User: What surface does this minibinder cover on its target, a VapC family toxin of a type II toxin-antitoxin system from Verrucomicrobiales?

Target: MDYLLDTHTLLRALFEPTKLGKKTRKLIEDTLNSIHVSPISYWEISLKHGLGKLILPKTDPSEIPQACRDQGFTASPASADVLSTFHQLPVNADHRDPFKRLIIWQAIQNGHALVSRDRSMAFYIDHGLKLAK

Starting binder: MSEELDEGTSITINYLGGRVTYSLEGDYYVARGENFVLKVKASQVFESDYDEVEARNSKGEPLNEEEEDRAVSAYWMLKRLIKALREEAARQ

Predicted structure:
């Protein structure tokens, strides 16, 4: 099964895995699953760190891609087709973070199940999003 | 080249500023971090989860939360490491 982590879940998995729920930990632990990370998450982390909005314990954002590789997480590219068709994702009336919406769109287009605790993701199920249980 | 962790060999990974050394000791894969040791029965490495493994600090005591965070990460890396090594061997 192919899973895409949202940025919050990625940071928990790297730095505080004991704070993930048991279902999410077992999902990540199961080697039959492929755990994907989006380049949008790397950009979001770097941007927020540079703005002082995200503190990484003793870690520079440039180290995050290697930490993901060491965990066996798959770098899942955001293709030109994903990026250029993002406008086709329906807009939720609640105005959403473009980084999060782009990660959702990547999950839909690649057929990956999104791992997220954000309850507002249910809106996107009707538009092709798969959510990890 | 077909490889697995064998008795008398080890693999060391630097992960987020810490070192973890993996080895096979008897029937167990062992991961040694700076402040923890965990053991996973090698015949069941893919069927176990972290809640079923034995993990202790360097004094043989239960882990605190920070040590456990590092131990969970090391456990995940172990499973992926062994999977990768076995897949490489299968291509040989």
């Amino acid at each position: 099964m192919d899973y895409l982590l949202d940025t919050h879940t990625l940071l928990r998995a790297l730095f505080e895995p004991t704070k993930l729920g048991k279902k999410t930990r077992k999902l990540i632990e199961d080697t039959l699953n492929s755990i994907h990370v989006s380049p949008i998450s790397y950009w979001e982390i770097s941007l927020k760190h540079g703005l002082g909005k995200l503190i990484l314990p003793k870690t520079d954002p440039s180290e995050i891609p290697q930490a993901c590789r060491d965990q066996g997480f798959t770098a899942s590219p955001a293709s030109a087709d994903v990026l250029s068709t993002f406008h086709q994702l329906p807009v939720n009336a609640d105005h959403r973070d473009p980084f999060k919406r782009l990660i959702i769109w990547q999950a839909i287009q690649n057929g990956h199940a999104l791992v997220s605790r954000d309850r507002s993701m249910a809106f996107y199920i009707d538009h092709g999003l798969k959510l990890a249980k | 080249m077909s490889e697995e962790l064998d008795e008398g060999t080890s693999i060391t990974i630097n992960y987020l500023g810490g070192r973890v050394t993996y080895s096979l000791e008897g029937d167990y894969y062992v991961a040694r971090g700076e402040n923890f040791v965990l053991k996973v029965k090698a015949s069941q490495v893919f069927e176990s989860d972290y809640d079923e493994v034995e993990a202790r600090n360097s004094k043989g005591e239960p882990l605190n939360e920070e040590e456990e965070d590092r131990a969970v990460s090391a456990y995940w890396m172990l499973k992926r490491l062994i999977k990768a090594l076995r897949e490489e061997a299968a291509r040989q």

Model: It covers a largely helical surface, roughly target A13 to N33 and A67 to G72, where nonpolar side chains lie among charged ones and exposed backbone. Nothing here is measured in a lab: the structures and the effect of every edit are computed predictions. Each step is compared with the working design, the best one so far.

User: Binder W76, in the helix, lies against target A13, P17, R25, I28, E29 and Q71 and hydrogen-bonds to E29. Does W76→E push predicted affinity up or down?

Model: Far down, with no reliable placement of the binder. Glutamate probably leaves the ring's broad site unfilled and brings a like charge near target E29. W76 stays.

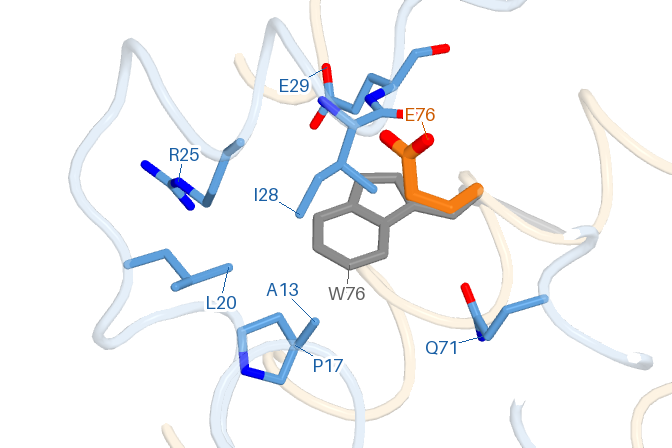
W76→E on the earlier pose near target P17, I28 and E29, with the old side chain gray, the new one orange and target residues blue. These views use one predicted model apiece and draw its polar contacts as dashes; a bond that most other predictions lack is treated as absent in the text.

User: In the binder helix, K79 hydrogen-bonds to the backbone of target E29, and R80 to that of I28, D30 and N33. Both touch target T31. Which way does modelled binding move with K79→L + R80→N?

Model: Sharply downward, leaving no dependable pose. Leucine's side chain cannot donate hydrogen bonds and asparagine may fall short, though either edit could be responsible.

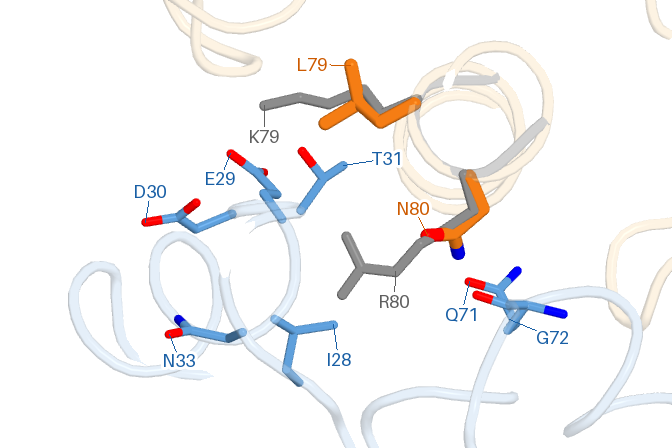
K79→L + R80→N on the earlier pose, near target I28, E29, D30 and N33.

User: Binder loop residue F46 also touches target T31. Is F46→I + K79→R expected to weaken or strengthen binding?

Model: It greatly weakens predicted binding, and the pose becomes uncertain. Both edits preserve chemical class, so shape may matter around target T31, but their effects cannot be separated.

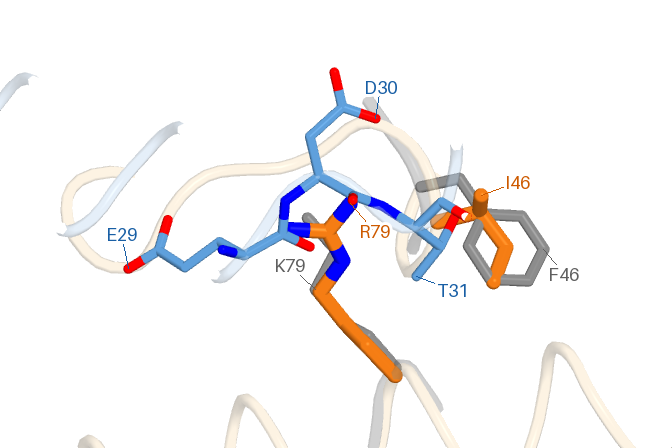
F46→I + K79→R on the earlier pose, near target E29, D30 and T31.

User: Binder Y15, on the first strand, contacts target A67, D70 and Q71, hydrogen-bonding to Q71. True or false: Y15→F favors predicted binding.

Model: True, and it enters the working design. Phenylalanine loses the hydrogen bond, keeps those neighbors and adds target L14. This partly nonpolar patch seems to prefer a ring without the hydroxyl.

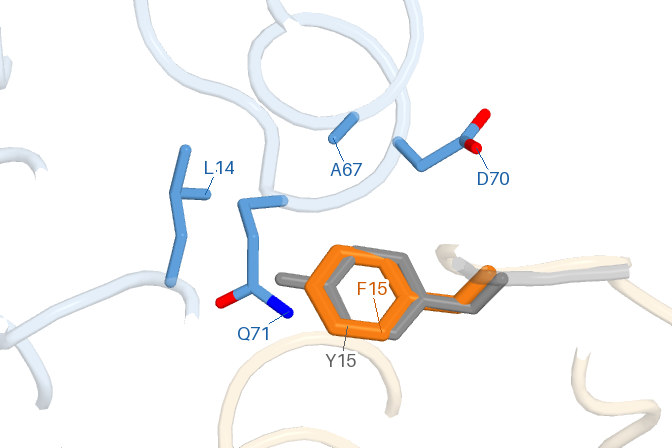
Y15→F beside target L14, A67, D70 and Q71.

User: Next to that ring, binder loop residue L16 touches target L14, F15 and A67. Is the F15→K + L16→F variant predicted to bind more tightly?

Model: No, less tightly. The lysine touches only target D70, while the new phenylalanine meets target F15, A67 and D70, bonding to D70 through its backbone. Contacts shift elsewhere too, but losing target L14 from both positions is a plausible cost.

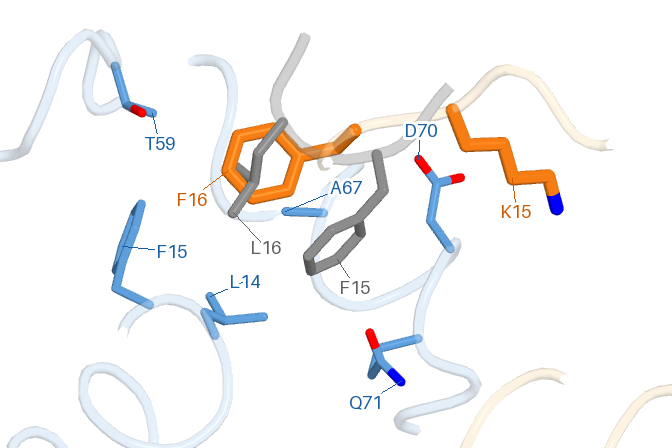
F15→K + L16→F beside target L14, F15, A67 and D70.

User: In the binder helix, E68 rests against target T18, and S73 has a backbone hydrogen bond with target Q71. Any binding benefit from E68→L + S73→Q?

Model: None. It's a large predicted liability, with no trustworthy pose. Glutamine may crowd the helix against the target, though the leucine could also contribute.

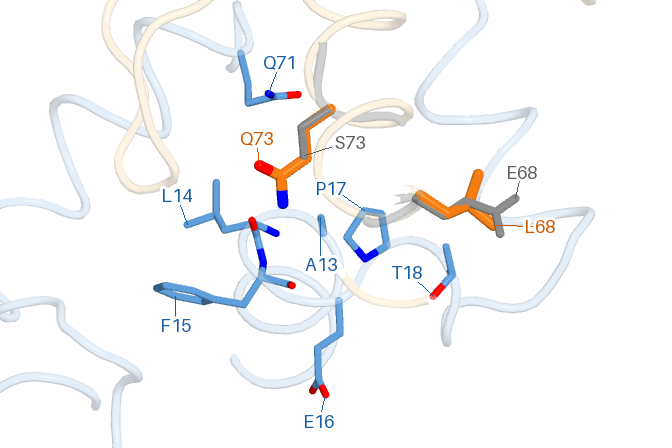
E68→L + S73→Q on the earlier pose, near target P17, T18 and Q71.

User: Binder V72 touches target P17, while A84, farther along the helix, has no lasting contact. Does V72→I + A84→R push computed affinity up or down?

Model: Up, and both are carried forward. Isoleucine reaches target T18 as well as P17, and the arginine finds no steady partner. Extra packing is a possible reason, but neither edit is tested alone.

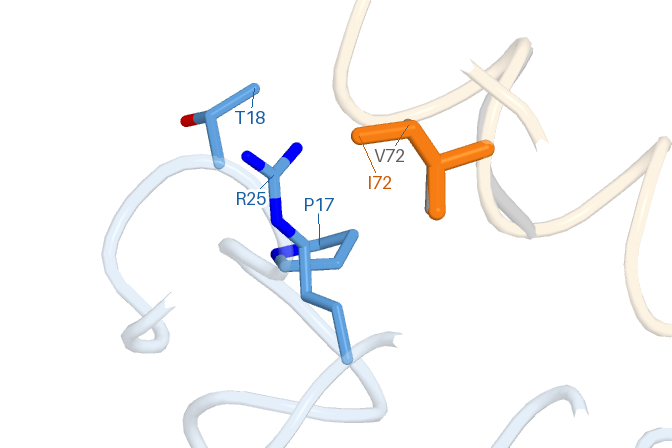
V72→I beside target P17, T18 and R25.

User: Binder D69, a helical turn from I72, lies against target E16, P17 and T18, hydrogen-bonding to T18's backbone and side chain. Which way does predicted binding move with D69→E + I72→K?

Model: Steeply downward, and the binder cannot be placed reliably. Lysine's charge may suit the nonpolar ring of target P17 poorly, and the longer acid may add strain.

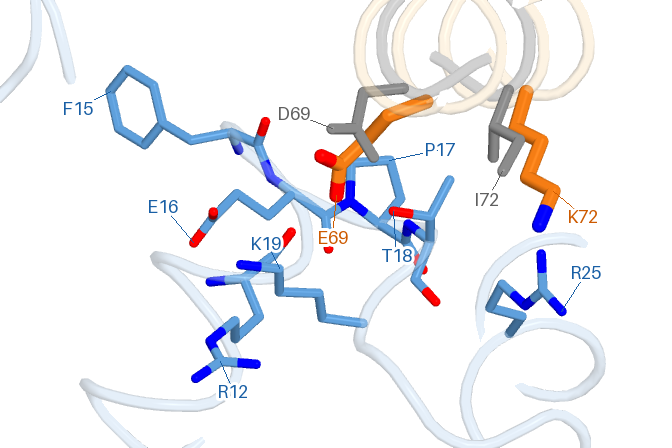
D69→E + I72→K on the earlier pose, near target E16, P17 and T18.

User: Binder W76 still fills its site around target P17 and I28, and binder R80 now bonds to target I28's backbone and touches G72. Does W76→S + R80→T weaken or strengthen modelled binding?

Model: It weakens it severely, with no convincing pose. Such short side chains probably replace neither the ring's surface nor the arginine's reach.

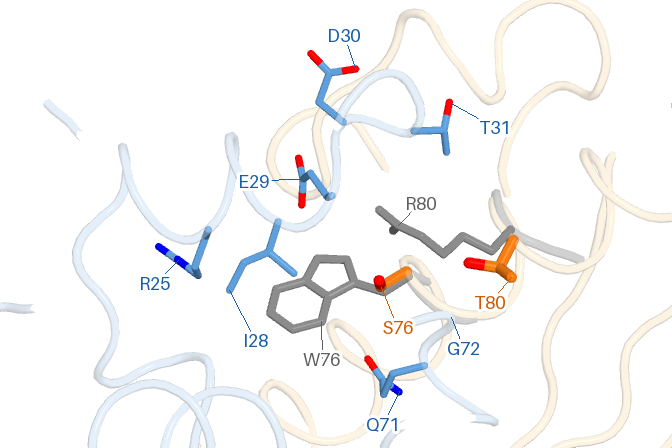
W76→S + R80→T on the earlier pose, near target I28, E29 and G72.

User: True or false: D69→F, replacing the binder aspartate that bonds to target T18, would favor predicted binding.

Model: False; it is predicted to disfavor binding. The ring touches target F15, E16, P17 and T18, but the hydrogen bonds to T18 disappear. Added surface apparently cannot make up for a well-placed acceptor.

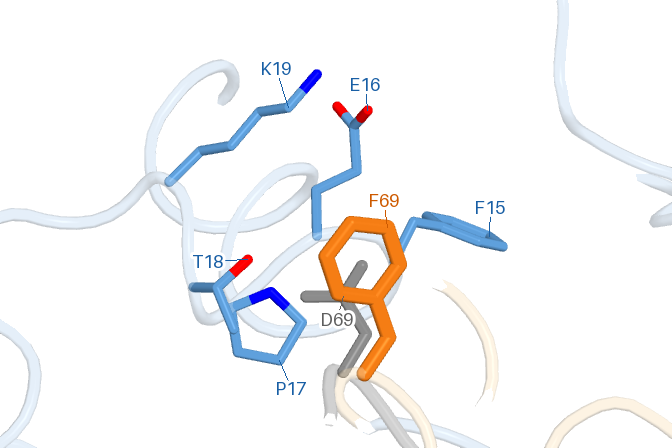
D69→F beside target F15, E16, P17 and T18.

User: With binder F46 on target T31 and binder D69 on target T18, is the F46→Y + D69→E variant expected to bind more tightly?

Model: No, less tightly. Tyrosine only grazes target T31, while glutamate keeps the aspartate's contacts, hydrogen bonds included. The cost could lie in looser loop packing or in accommodating a longer acid.

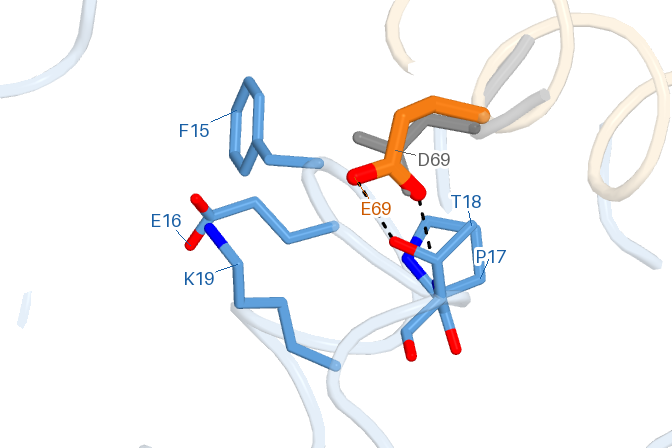
D69→E beside target E16, P17 and T18.

User: Any binding benefit from D69→L + W76→N, which replaces both the partner of target T18 and the ring over target P17 and I28?

Model: None. It's a predicted liability. Leucine keeps the aspartate's neighbors without its hydrogen bonds. Asparagine gives up the ring's packing but bonds to the backbone and side chain of target Q71, which may soften the loss.

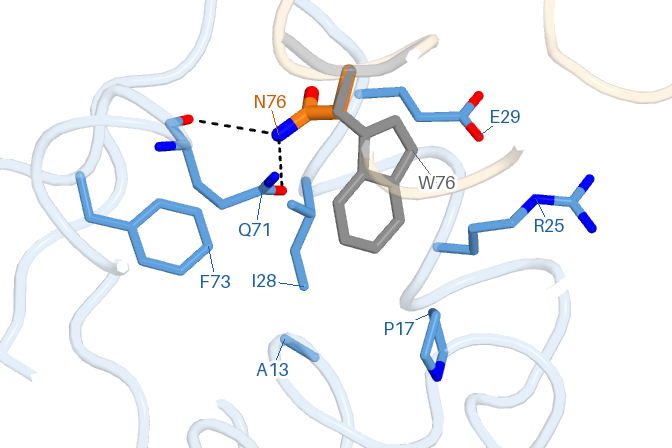
W76→N among target P17, I28, E29 and Q71.

User: Binder I13, on the first strand, just brushes target D70, and binder I72 touches target P17 and T18. Does I13→Y + I72→V push predicted affinity up or down?

Model: Neither direction, it seems, so the working design stands. Tyrosine settles against target D70 while valine loses target T18. The effects may cancel, or both may be small.

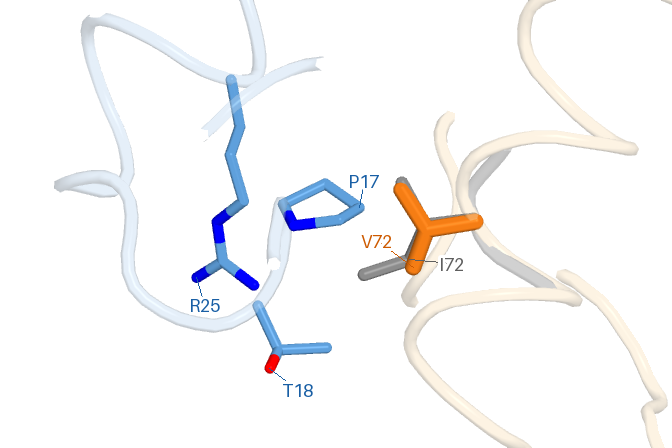
I72→V beside target P17, T18 and R25.

User: Binder helix residue E65 touches target T18, and binder R80 bonds to target I28's backbone. Which way does computed binding move with E65→D + R80→K?

Model: Downward. Aspartate scarcely reaches target T18, and lysine touches target G72 without making the backbone bond. Both charges are preserved, which points to reach and hydrogen-bond geometry at one or both positions.

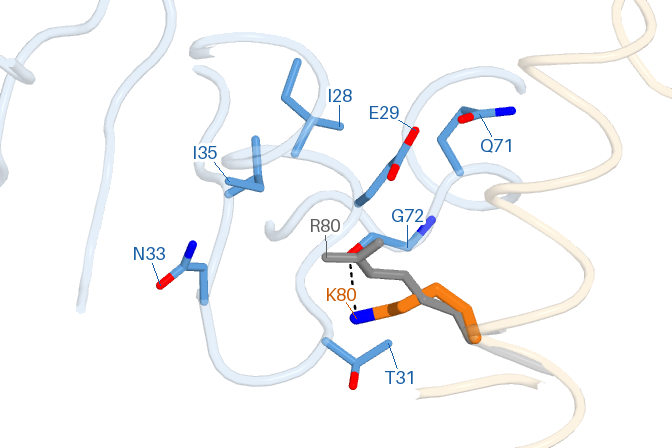
R80→K beside target I28, N33 and G72.

User: Does R80→E alone, at that same contact with target I28 and G72, weaken or strengthen predicted binding?

Model: It weakens it greatly, and no reliable pose remains. Glutamate cannot donate hydrogen bonds to backbone carbonyls, and target E29 and D30 may repel it.

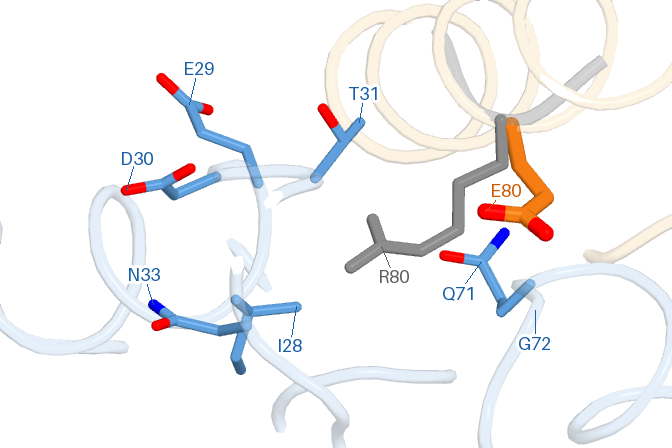
R80→E on the earlier pose, near target I28, E29, D30 and N33.

User: Binder loop residue D51 forms a salt bridge with target K22, and binder S73 has its backbone bond with target Q71. True or false: D51→W + S73→P favors modelled binding.

Model: False; the prediction strongly disfavors it. Tryptophan finds no lasting contact, while proline keeps the bond and touches target P17. Binder D49 also loses its salt bridge to target K26, and binder W76 its bond to target E29. Lost charge pairing and a helix strained by proline are both plausible causes.

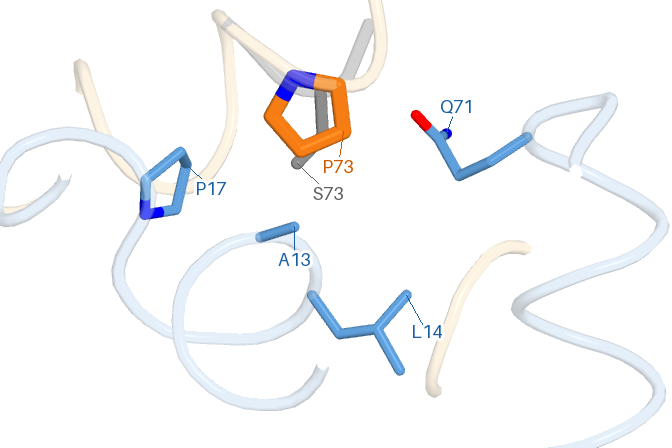
S73→P beside target A13, L14, P17 and Q71.

User: Binder F15 sits on target L14, A67, D70 and Q71, and binder helix residue K83 touches target T31 and bonds to its backbone. Is the F15→Y + K83→T variant predicted to bind more tightly?

Model: No, far less tightly. The pose shifts, tyrosine lands on target L11 and L54, and threonine has no steady partner. The starting binder holds the original site with this same tyrosine, so losing the lysine may contribute, though that is not isolated.

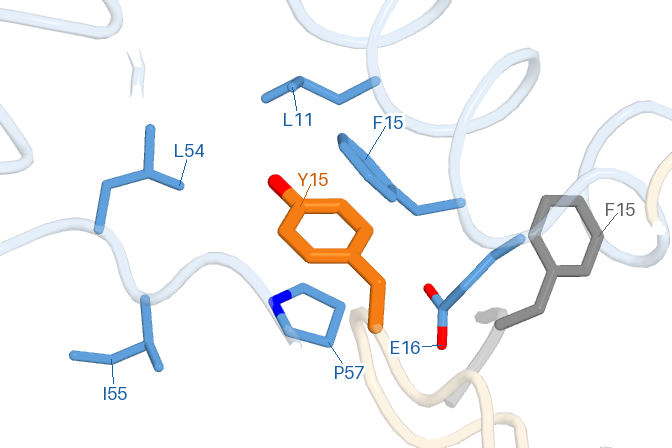
F15→Y near target L11 and L54, with the old binder laid onto the new pose.

User: Binder E65 touches target T18, and R70, in the same helix, hydrogen-bonds to the backbone of target L14 and F15. Any binding benefit from E65→Y + R70→Q?

Model: No predicted benefit, no harm, and neither is kept. Tyrosine hardly meets target T18 and glutamine makes no lasting contact, so the old interactions appear dispensable here.

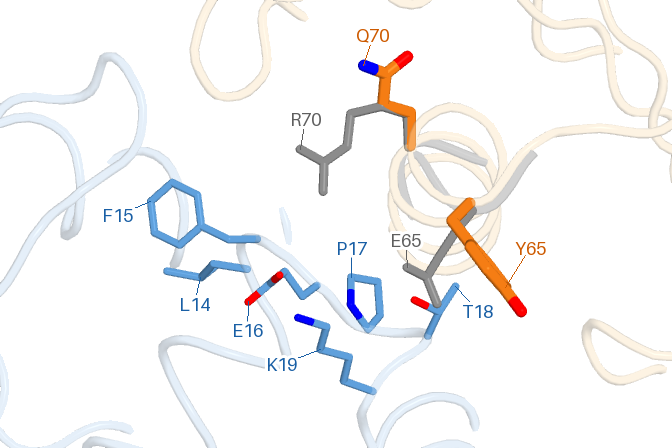
E65→Y + R70→Q beside target L14, F15 and T18.

User: Binder G18, on the second strand, has no steady target contact, and binder S73 has the backbone bond with target Q71. Does G18→N + S73→A push predicted affinity up or down?

Model: Up, and both join the working design. Asparagine finds no steady partner, and alanine keeps the bond. Binder W76 regains target Q71, and binder R80 regains the backbone of target D30 and N33. Small, helix-favoring alanine may seat the helix better, but the credit cannot be divided.

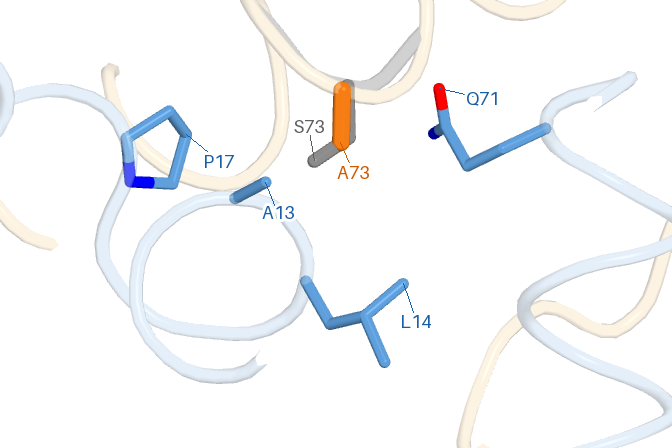
S73→A beside target A13, L14, P17 and Q71.

User: Which design comes out best overall?

Model: The one carrying Y15→F + G18→N + V72→I + S73→A + A84→R. It is predicted to bind far better than the start, with a confidently modelled interface.

Final binder: MSEELDEGTSITINFLGNRVTYSLEGDYYVARGENFVLKVKASQVFESDYDEVEARNSKGEPLNEEEEDRAIAAYWMLKRLIKRLREEAARQ

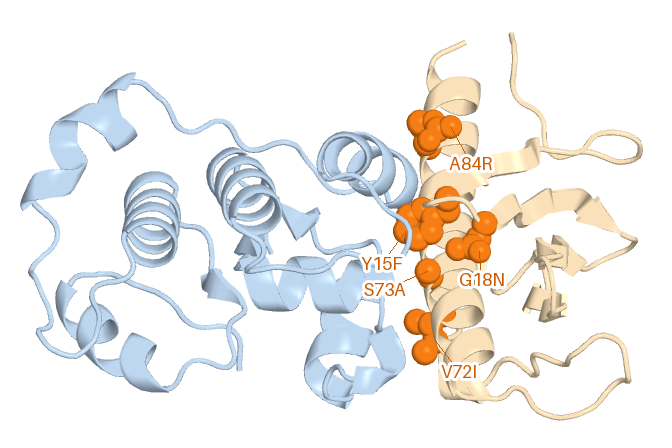
The whole final complex, with the target pale blue, the binder pale orange and side chains that differ from the start as orange spheres.

User: What does this target want from a binder?

Model: The predictions favor a helix with a large aromatic ring at binder position 76, spanning target P17 and I28, and arginine at binder 80, donating hydrogen bonds to the backbone of target I28, D30 and N33. They also favor aspartate at binder 69 to bond with target T18, and phenylalanine over tyrosine at binder 15, against target L14 and A67. Single edits support each of these choices.

With less certainty, since the evidence comes from paired edits, they favor a branched nonpolar residue at binder 72 and a small one at 73. They also favor keeping binder F46, K79 and K83 around target T31, and binder D49 and D51 opposite target K26 and K22.

The predictions argue against acids at binder 76 or 80 and nonpolar residues at 69, and more tentatively against lysine at 72 and glutamine or proline at 73. Even swaps that preserve charge appear in losing designs, so side-chain length and shape seem to matter alongside charge.